Student: The target is a cupin type-2 domain-containing protein, with this sequence: MPPSTDNTAKAPACLRQPAREQQPARVPAQRQAPPSPQATTMAGGPLNFPLPWHDTEIAAMEFQQITLPPQASTGWHYHHGPLLVTVHQGTLRRRLADGTVTAHAAGTSFVEPPGPANIHTGDNPDSTTVIL

The starting design is a 94-residue minibinder: MKYILRVLYKDKNLSDGMFNAVETEITEEQYKEGKAIKEKYKDDDDELGEKIVKFLNKNTDKEFEYDSDEEIVKIKDEDGNWIDVYFVANFIEQ

Tutor: All structures and binding effects here are computational predictions, not experimental measurements.

Student: What happens with R6→A + I92→R in the binder?

Tutor: This variant comes out behind in the prediction, so the starting design remains the incumbent. Binder R6, on the first strand, lies against target W76 and A97 and hydrogen-bonds to the A97 backbone. Alanine keeps none of this, while binder position 92 only grazes the target before and after. The binder also sits differently. Losing the arginine contacts is a plausible cause, but the two mutations cannot be separated.

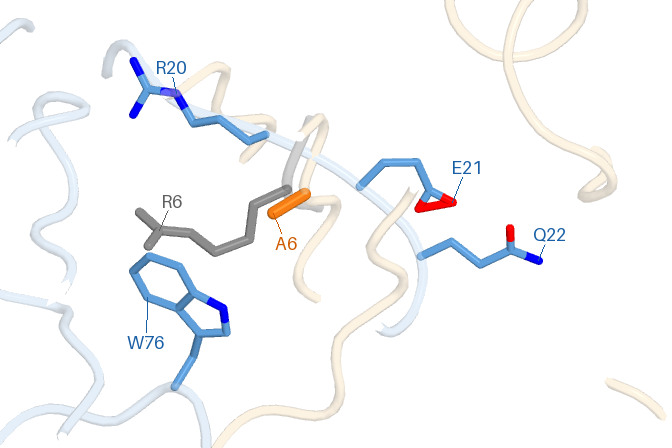
R6→A near target R20, E21, Q22 and W76, with the old binder laid onto the new pose, the old side chain gray, the new one orange and target residues blue. Here and below, any dashes link polar atoms that lie close in one sampled model; the description keeps to bonds found in a majority of the models.

Student: What about R6→Q + E23→W?

Tutor: The pair is far inferior by the score. In the incumbent, binder E23 touches and hydrogen-bonds to target W76 and forms a salt bridge with target R95. Tryptophan cannot supply that charge, and glutamine shortens the reach of binder position 6. Either could matter, but the model finds no reliable placement from which to read new contacts.

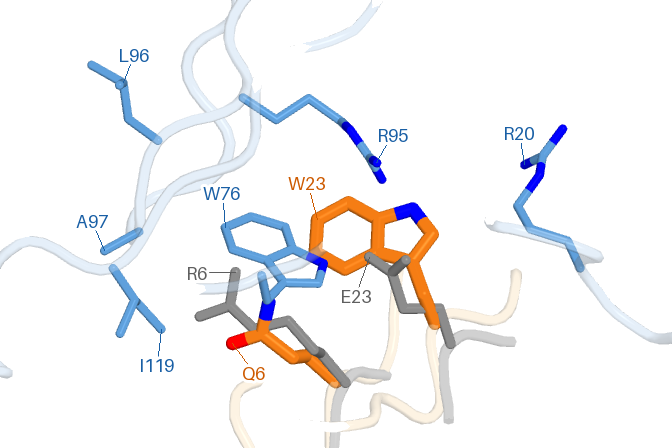
R6→Q + E23→W laid onto the earlier pose, with target R20, W76, R95, L96, A97 and I119.

Student: And S15→E?

Tutor: It comes out about level in the prediction and is not kept. The binder shifts, but neither serine nor glutamate makes a lasting target contact from this loop position.

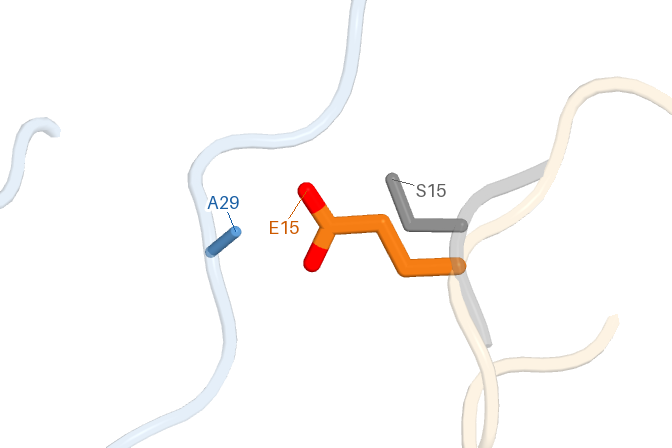
S15→E near target A29, with the old binder laid onto the new pose.

Student: How does M18→E + F87→L fare?

Tutor: By the model, it is much less likely to bind. Both are binder loop residues, with M18 resting on target H77 and F87 on target I119. The variant has no dependable pose. Putting a charge in one nonpolar contact while shrinking the other may be too costly, though the share of each is unknown.

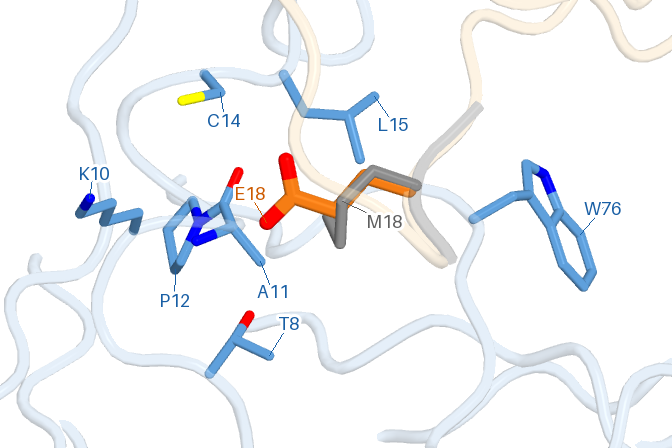
M18→E laid onto the earlier pose, with target residues including P12, C14, L15 and W76.

Student: What does L8→R + L14→A do?

Tutor: It falls far behind in the prediction. Binder L8, on the first strand, sits against target W76, whereas binder L14 has no stable partner in the incumbent. No convincing complex emerges. A charged group may be a poor substitute for leucine beside the tryptophan ring, but the loop mutation could contribute too.

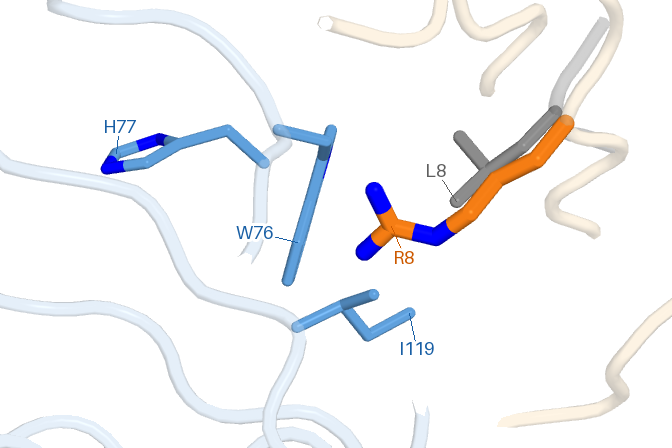
L8→R laid onto the earlier pose, with target W76, H77 and I119.

Student: What about G17→N + F87→N?

Tutor: This pair comes out ahead in the prediction and becomes the incumbent. Binder G17 makes a backbone-to-backbone hydrogen bond with target Y78. In a different pose, N17 preserves it, adds hydrogen bonding to the Y78 backbone and to target Q17, and nestles against Y78. Binder position 87 meanwhile loses its contact with target I119. An amide that can both donate and accept hydrogen bonds seems well suited to position 17, although neither mutation is tested alone.

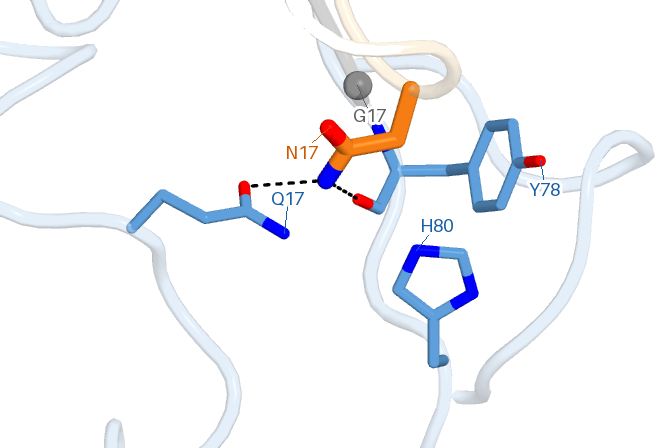
G17→N with target Q17, Y78 and H80, the old binder laid onto the new pose.

Student: And R6→Q by itself?

Tutor: It is inferior to the new incumbent by the score. Binder R6 hydrogen-bonds to the backbone of target L96 and A97, and lies against A97 and W76. Glutamine retains only the W76 contact. As the binder shifts, its E23 and N90 gain hydrogen bonds, but its L8 and N90 lose packing around target A97. Arginine's backbone bonds appear to be worth the cost of sitting near the positive charge of target R95.

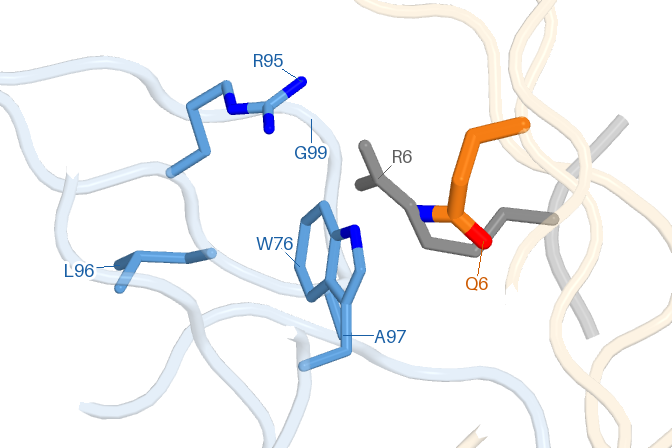
R6→Q with target W76, R95, L96, A97 and G99.

Student: How does N17→Y + Y86→M compare?

Tutor: The model makes it less likely to bind. Binder Y17 keeps the main-chain pairing and packing with target Y78 and engages target H80, but loses asparagine's other hydrogen bonds, to target Q17 and the Y78 backbone. Binder M86 still touches target I119, yet gives up tyrosine's packing and backbone hydrogen bond at target P116. Losses in either loop could outweigh the gains.

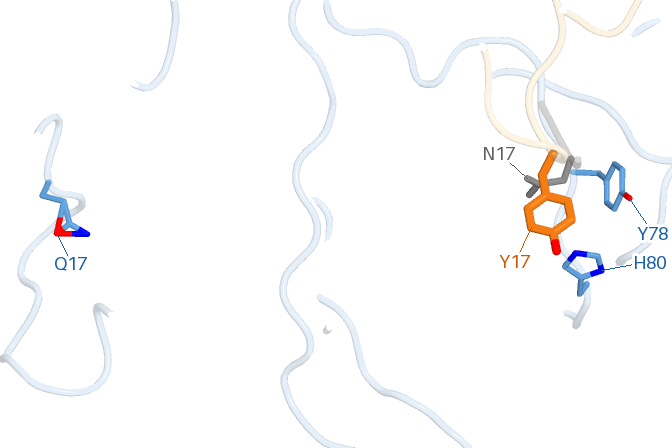
N17→Y with target Q17, Y78 and H80.

Student: What happens with R6→K + L14→I?

Tutor: It lands far behind in the prediction. In the incumbent, binder L14 leans on target R26, while binder R6 bonds to the target backbone. The variant cannot be placed with confidence. Lysine keeps the charge but lacks arginine's flat, branched set of hydrogen-bond donors, which may matter, as may the altered shape at position 14.

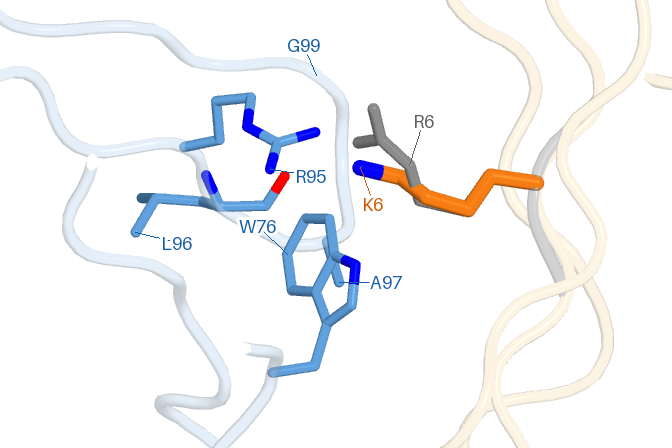
R6→K laid onto the earlier pose, with target W76, R95, L96, A97 and G99.

Student: And L14→E?

Tutor: It is far superior by the score and takes over as the incumbent. The pose shifts, leucine's contact with target R26 disappears, and binder E14 finds no persistent partner. A salt bridge to R26 would be a natural guess, but none is seen to hold. The contacts do not explain this gain.

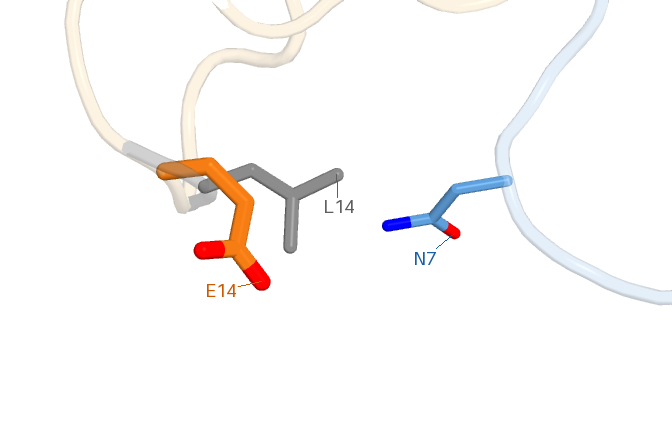
L14→E near target N7, with the old binder laid onto the new pose.

Student: What does L8→R + F19→V do?

Tutor: Binding becomes much less likely, by the model. Binder L8 contacts target W76, A97 and I119. Binder F19, on the second strand, pairs its backbone with target W76 and fits against W76, Y78 and I119. The variant has no trustworthy pose. Adding a charge and removing an aromatic ring together probably disrupts this hydrophobic cluster.

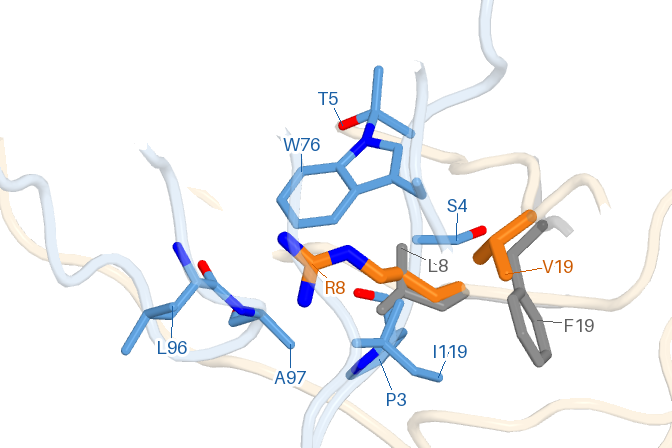
L8→R + F19→V laid onto the earlier pose, with target residues including W76, L96, A97 and I119.

Student: How about D16→P + N87→K?

Tutor: That variant comes out far behind in the prediction. Binder D16 only brushes target Y78 and H80, and proline still brushes Y78. Binder N87 has faint contacts around target P116, while lysine has no lasting ones. Proline might restrict the loop next to binder N17, and the pose does shift, but such small contact changes leave the size of the drop unexplained.

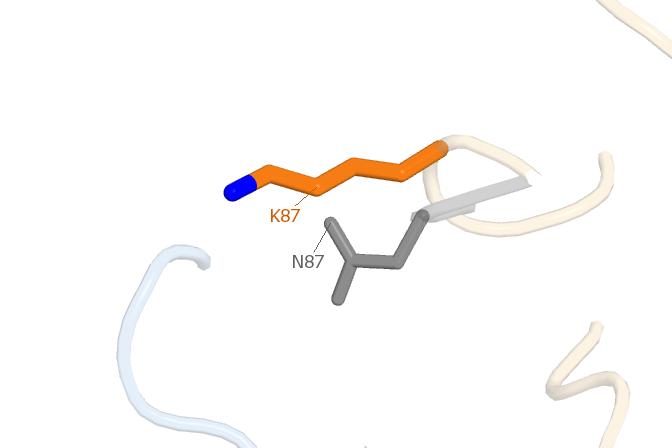
N87→K with the old binder laid onto the new pose and no target residue close enough to draw.

Student: And A21→S + A89→F?

Tutor: By the score, it is far inferior. Binder position 21, on the second strand, skims target W76 with either side chain, and loop position 89 has no regular target contact in either form. The binder shifts, but the contacts offer no clear cause.

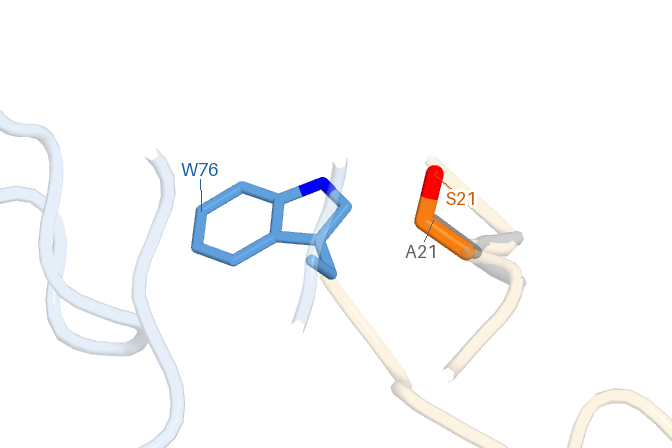
A21→S beside target W76, with the old binder laid onto the new pose.

Student: What does R6→H give?

Tutor: A design much less likely to bind, by the model. Histidine still lies against target W76 and A97 but loses the hydrogen bonds to the L96 and A97 backbone. In the shifted pose, binder A21 meets target W76 and binder E23 forms a salt bridge with target R95, while binder L8 and N90 lose packing around target A97. A ring alone apparently cannot replace arginine's reach.

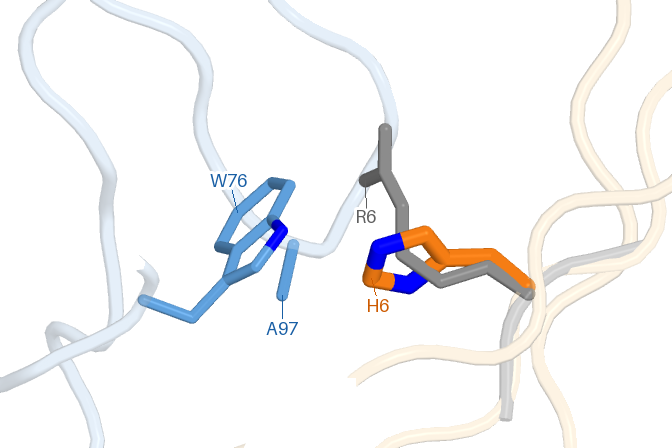
R6→H with target W76 and A97, the old binder laid onto the new pose.

Student: How does N90→F + E93→K fare?

Tutor: It finishes far behind in the prediction. Binder N90, on the sixth strand, rests against target A97 and D98. The variant adopts another pose, where F90 merely grazes target D6. Binder position 93 has no firm contact either way. A large nonpolar ring may be unsuitable beside the target's acidic D98, but the charge reversal could also be responsible.

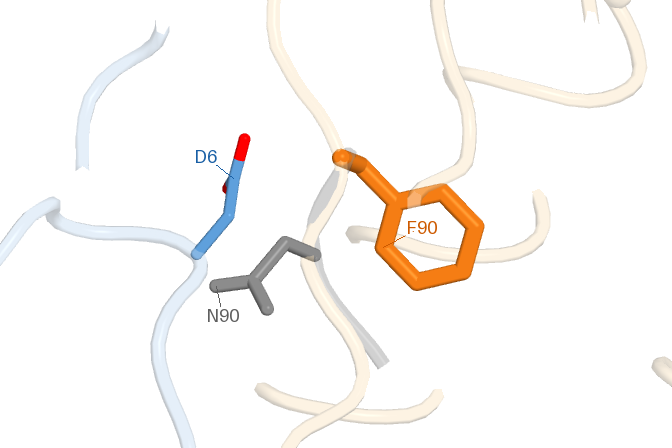
N90→F near target D6, with the old binder laid onto the new pose.

Student: What about Y86→R?

Tutor: It is inferior by the score. Both side chains reach from the binder loop to target P116 and I119, although the pose shifts. With the partners unchanged, the reason is uncertain. An aromatic ring may simply suit these nonpolar residues better than a flexible, charged chain.

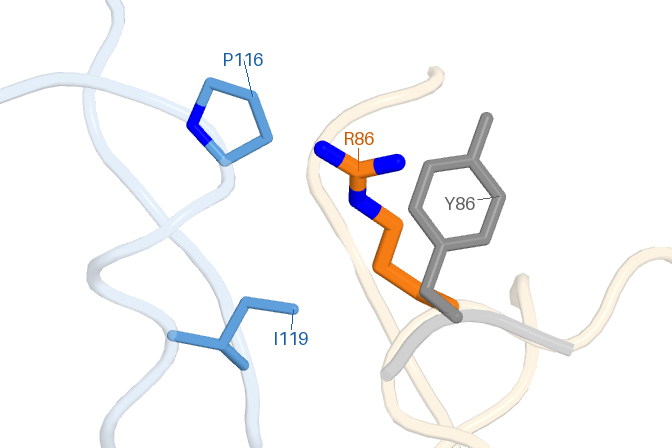
Y86→R with target P116 and I119, the old binder laid onto the new pose.

Student: And R6→M?

Tutor: The prediction puts it far behind. Methionine preserves contact with target W76 and A97 and removes the like charge near target R95, but its side chain cannot donate hydrogen bonds. The binder shifts, gaining a salt bridge from its E23 to target R95 and a hydrogen bond from its Y86 to the target P116 backbone. Binder L8 and N90 again lose packing around target A97. As with glutamine and histidine, this suggests that arginine's backbone bonds hold the neighboring contacts in place.

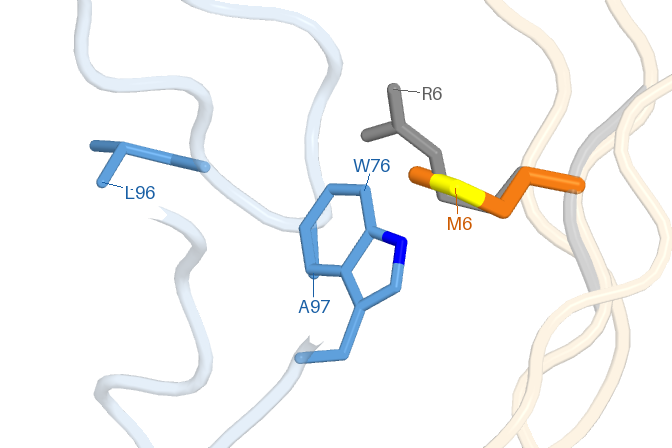
R6→M with target W76, L96 and A97, the old binder laid onto the new pose.

Student: What happens with I72→M + N90→H?

Tutor: It is more likely to bind, by the model, and becomes the incumbent. Binder H90 sits against target A97 and D98, as asparagine does, and the shifted pose adds a hydrogen bond from binder N87 to the target P116 backbone. Binder position 72, on the fourth strand, has no sustained target contact before or after. Histidine's polar ring may fit well beside D98, but the gain belongs to the pair.

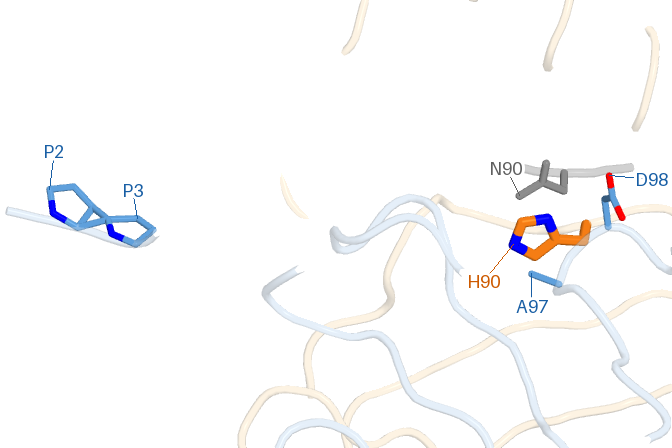
N90→H with target P2, P3, A97 and D98.

Student: Which design is best overall?

Tutor: The one carrying L14→E + G17→N + I72→M + F87→N + N90→H. It comes out far ahead of the start in the prediction, and its interface is modelled with confidence.

Its sequence is: MKYILRVLYKDKNESDNMFNAVETEITEEQYKEGKAIKEKYKDDDDELGEKIVKFLNKNTDKEFEYDSDEEMVKIKDEDGNWIDVYNVAHFIEQ

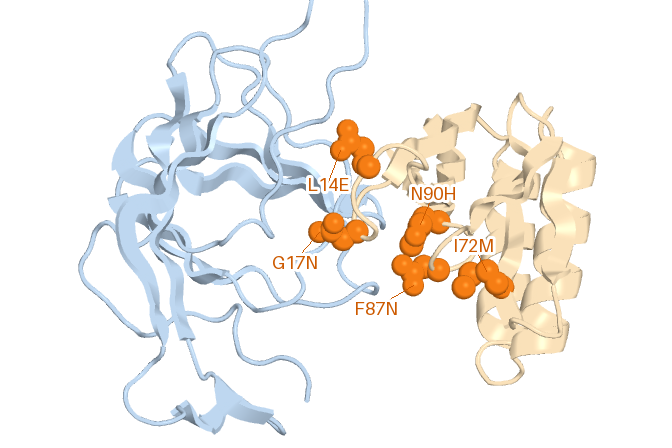
The whole final complex, with the target pale blue, the binder pale orange and side chains that differ from the start as orange spheres.

Student: So what does this target want from a binder?

Tutor: The predictions favor a hydrophobic center surrounded by hydrogen bonds to the target backbone. Binder L8 and F19 supply an aliphatic chain and an aromatic ring against target W76 and I119, while binder M18 covers target H77. Binder N17 and F19 pair their backbones with target Y78 and W76, and a small amide at position 17 adds further bonding.

The clearest preference is for arginine at binder position 6, where it both lies against target W76 and reaches the backbone of L96 and A97. At binder position 86, tyrosine is favored over arginine against target P116 and I119. The best design also has polar residues nearby, with binder N87 bonding to target P116 and binder H90 beside target A97 and D98, though both arrive in paired mutations. Binder I92 extends that edge to target D98 and G99. Glutamate is strongly favored over leucine at binder position 14, for reasons the contacts do not reveal.

The predictions argue against replacing binder R6, even with residues that keep its packing. More tentatively, since the evidence comes from pairs, they disfavor charges at binder positions 8 and 18, a smaller side chain at 19, proline at 16 and phenylalanine at 90.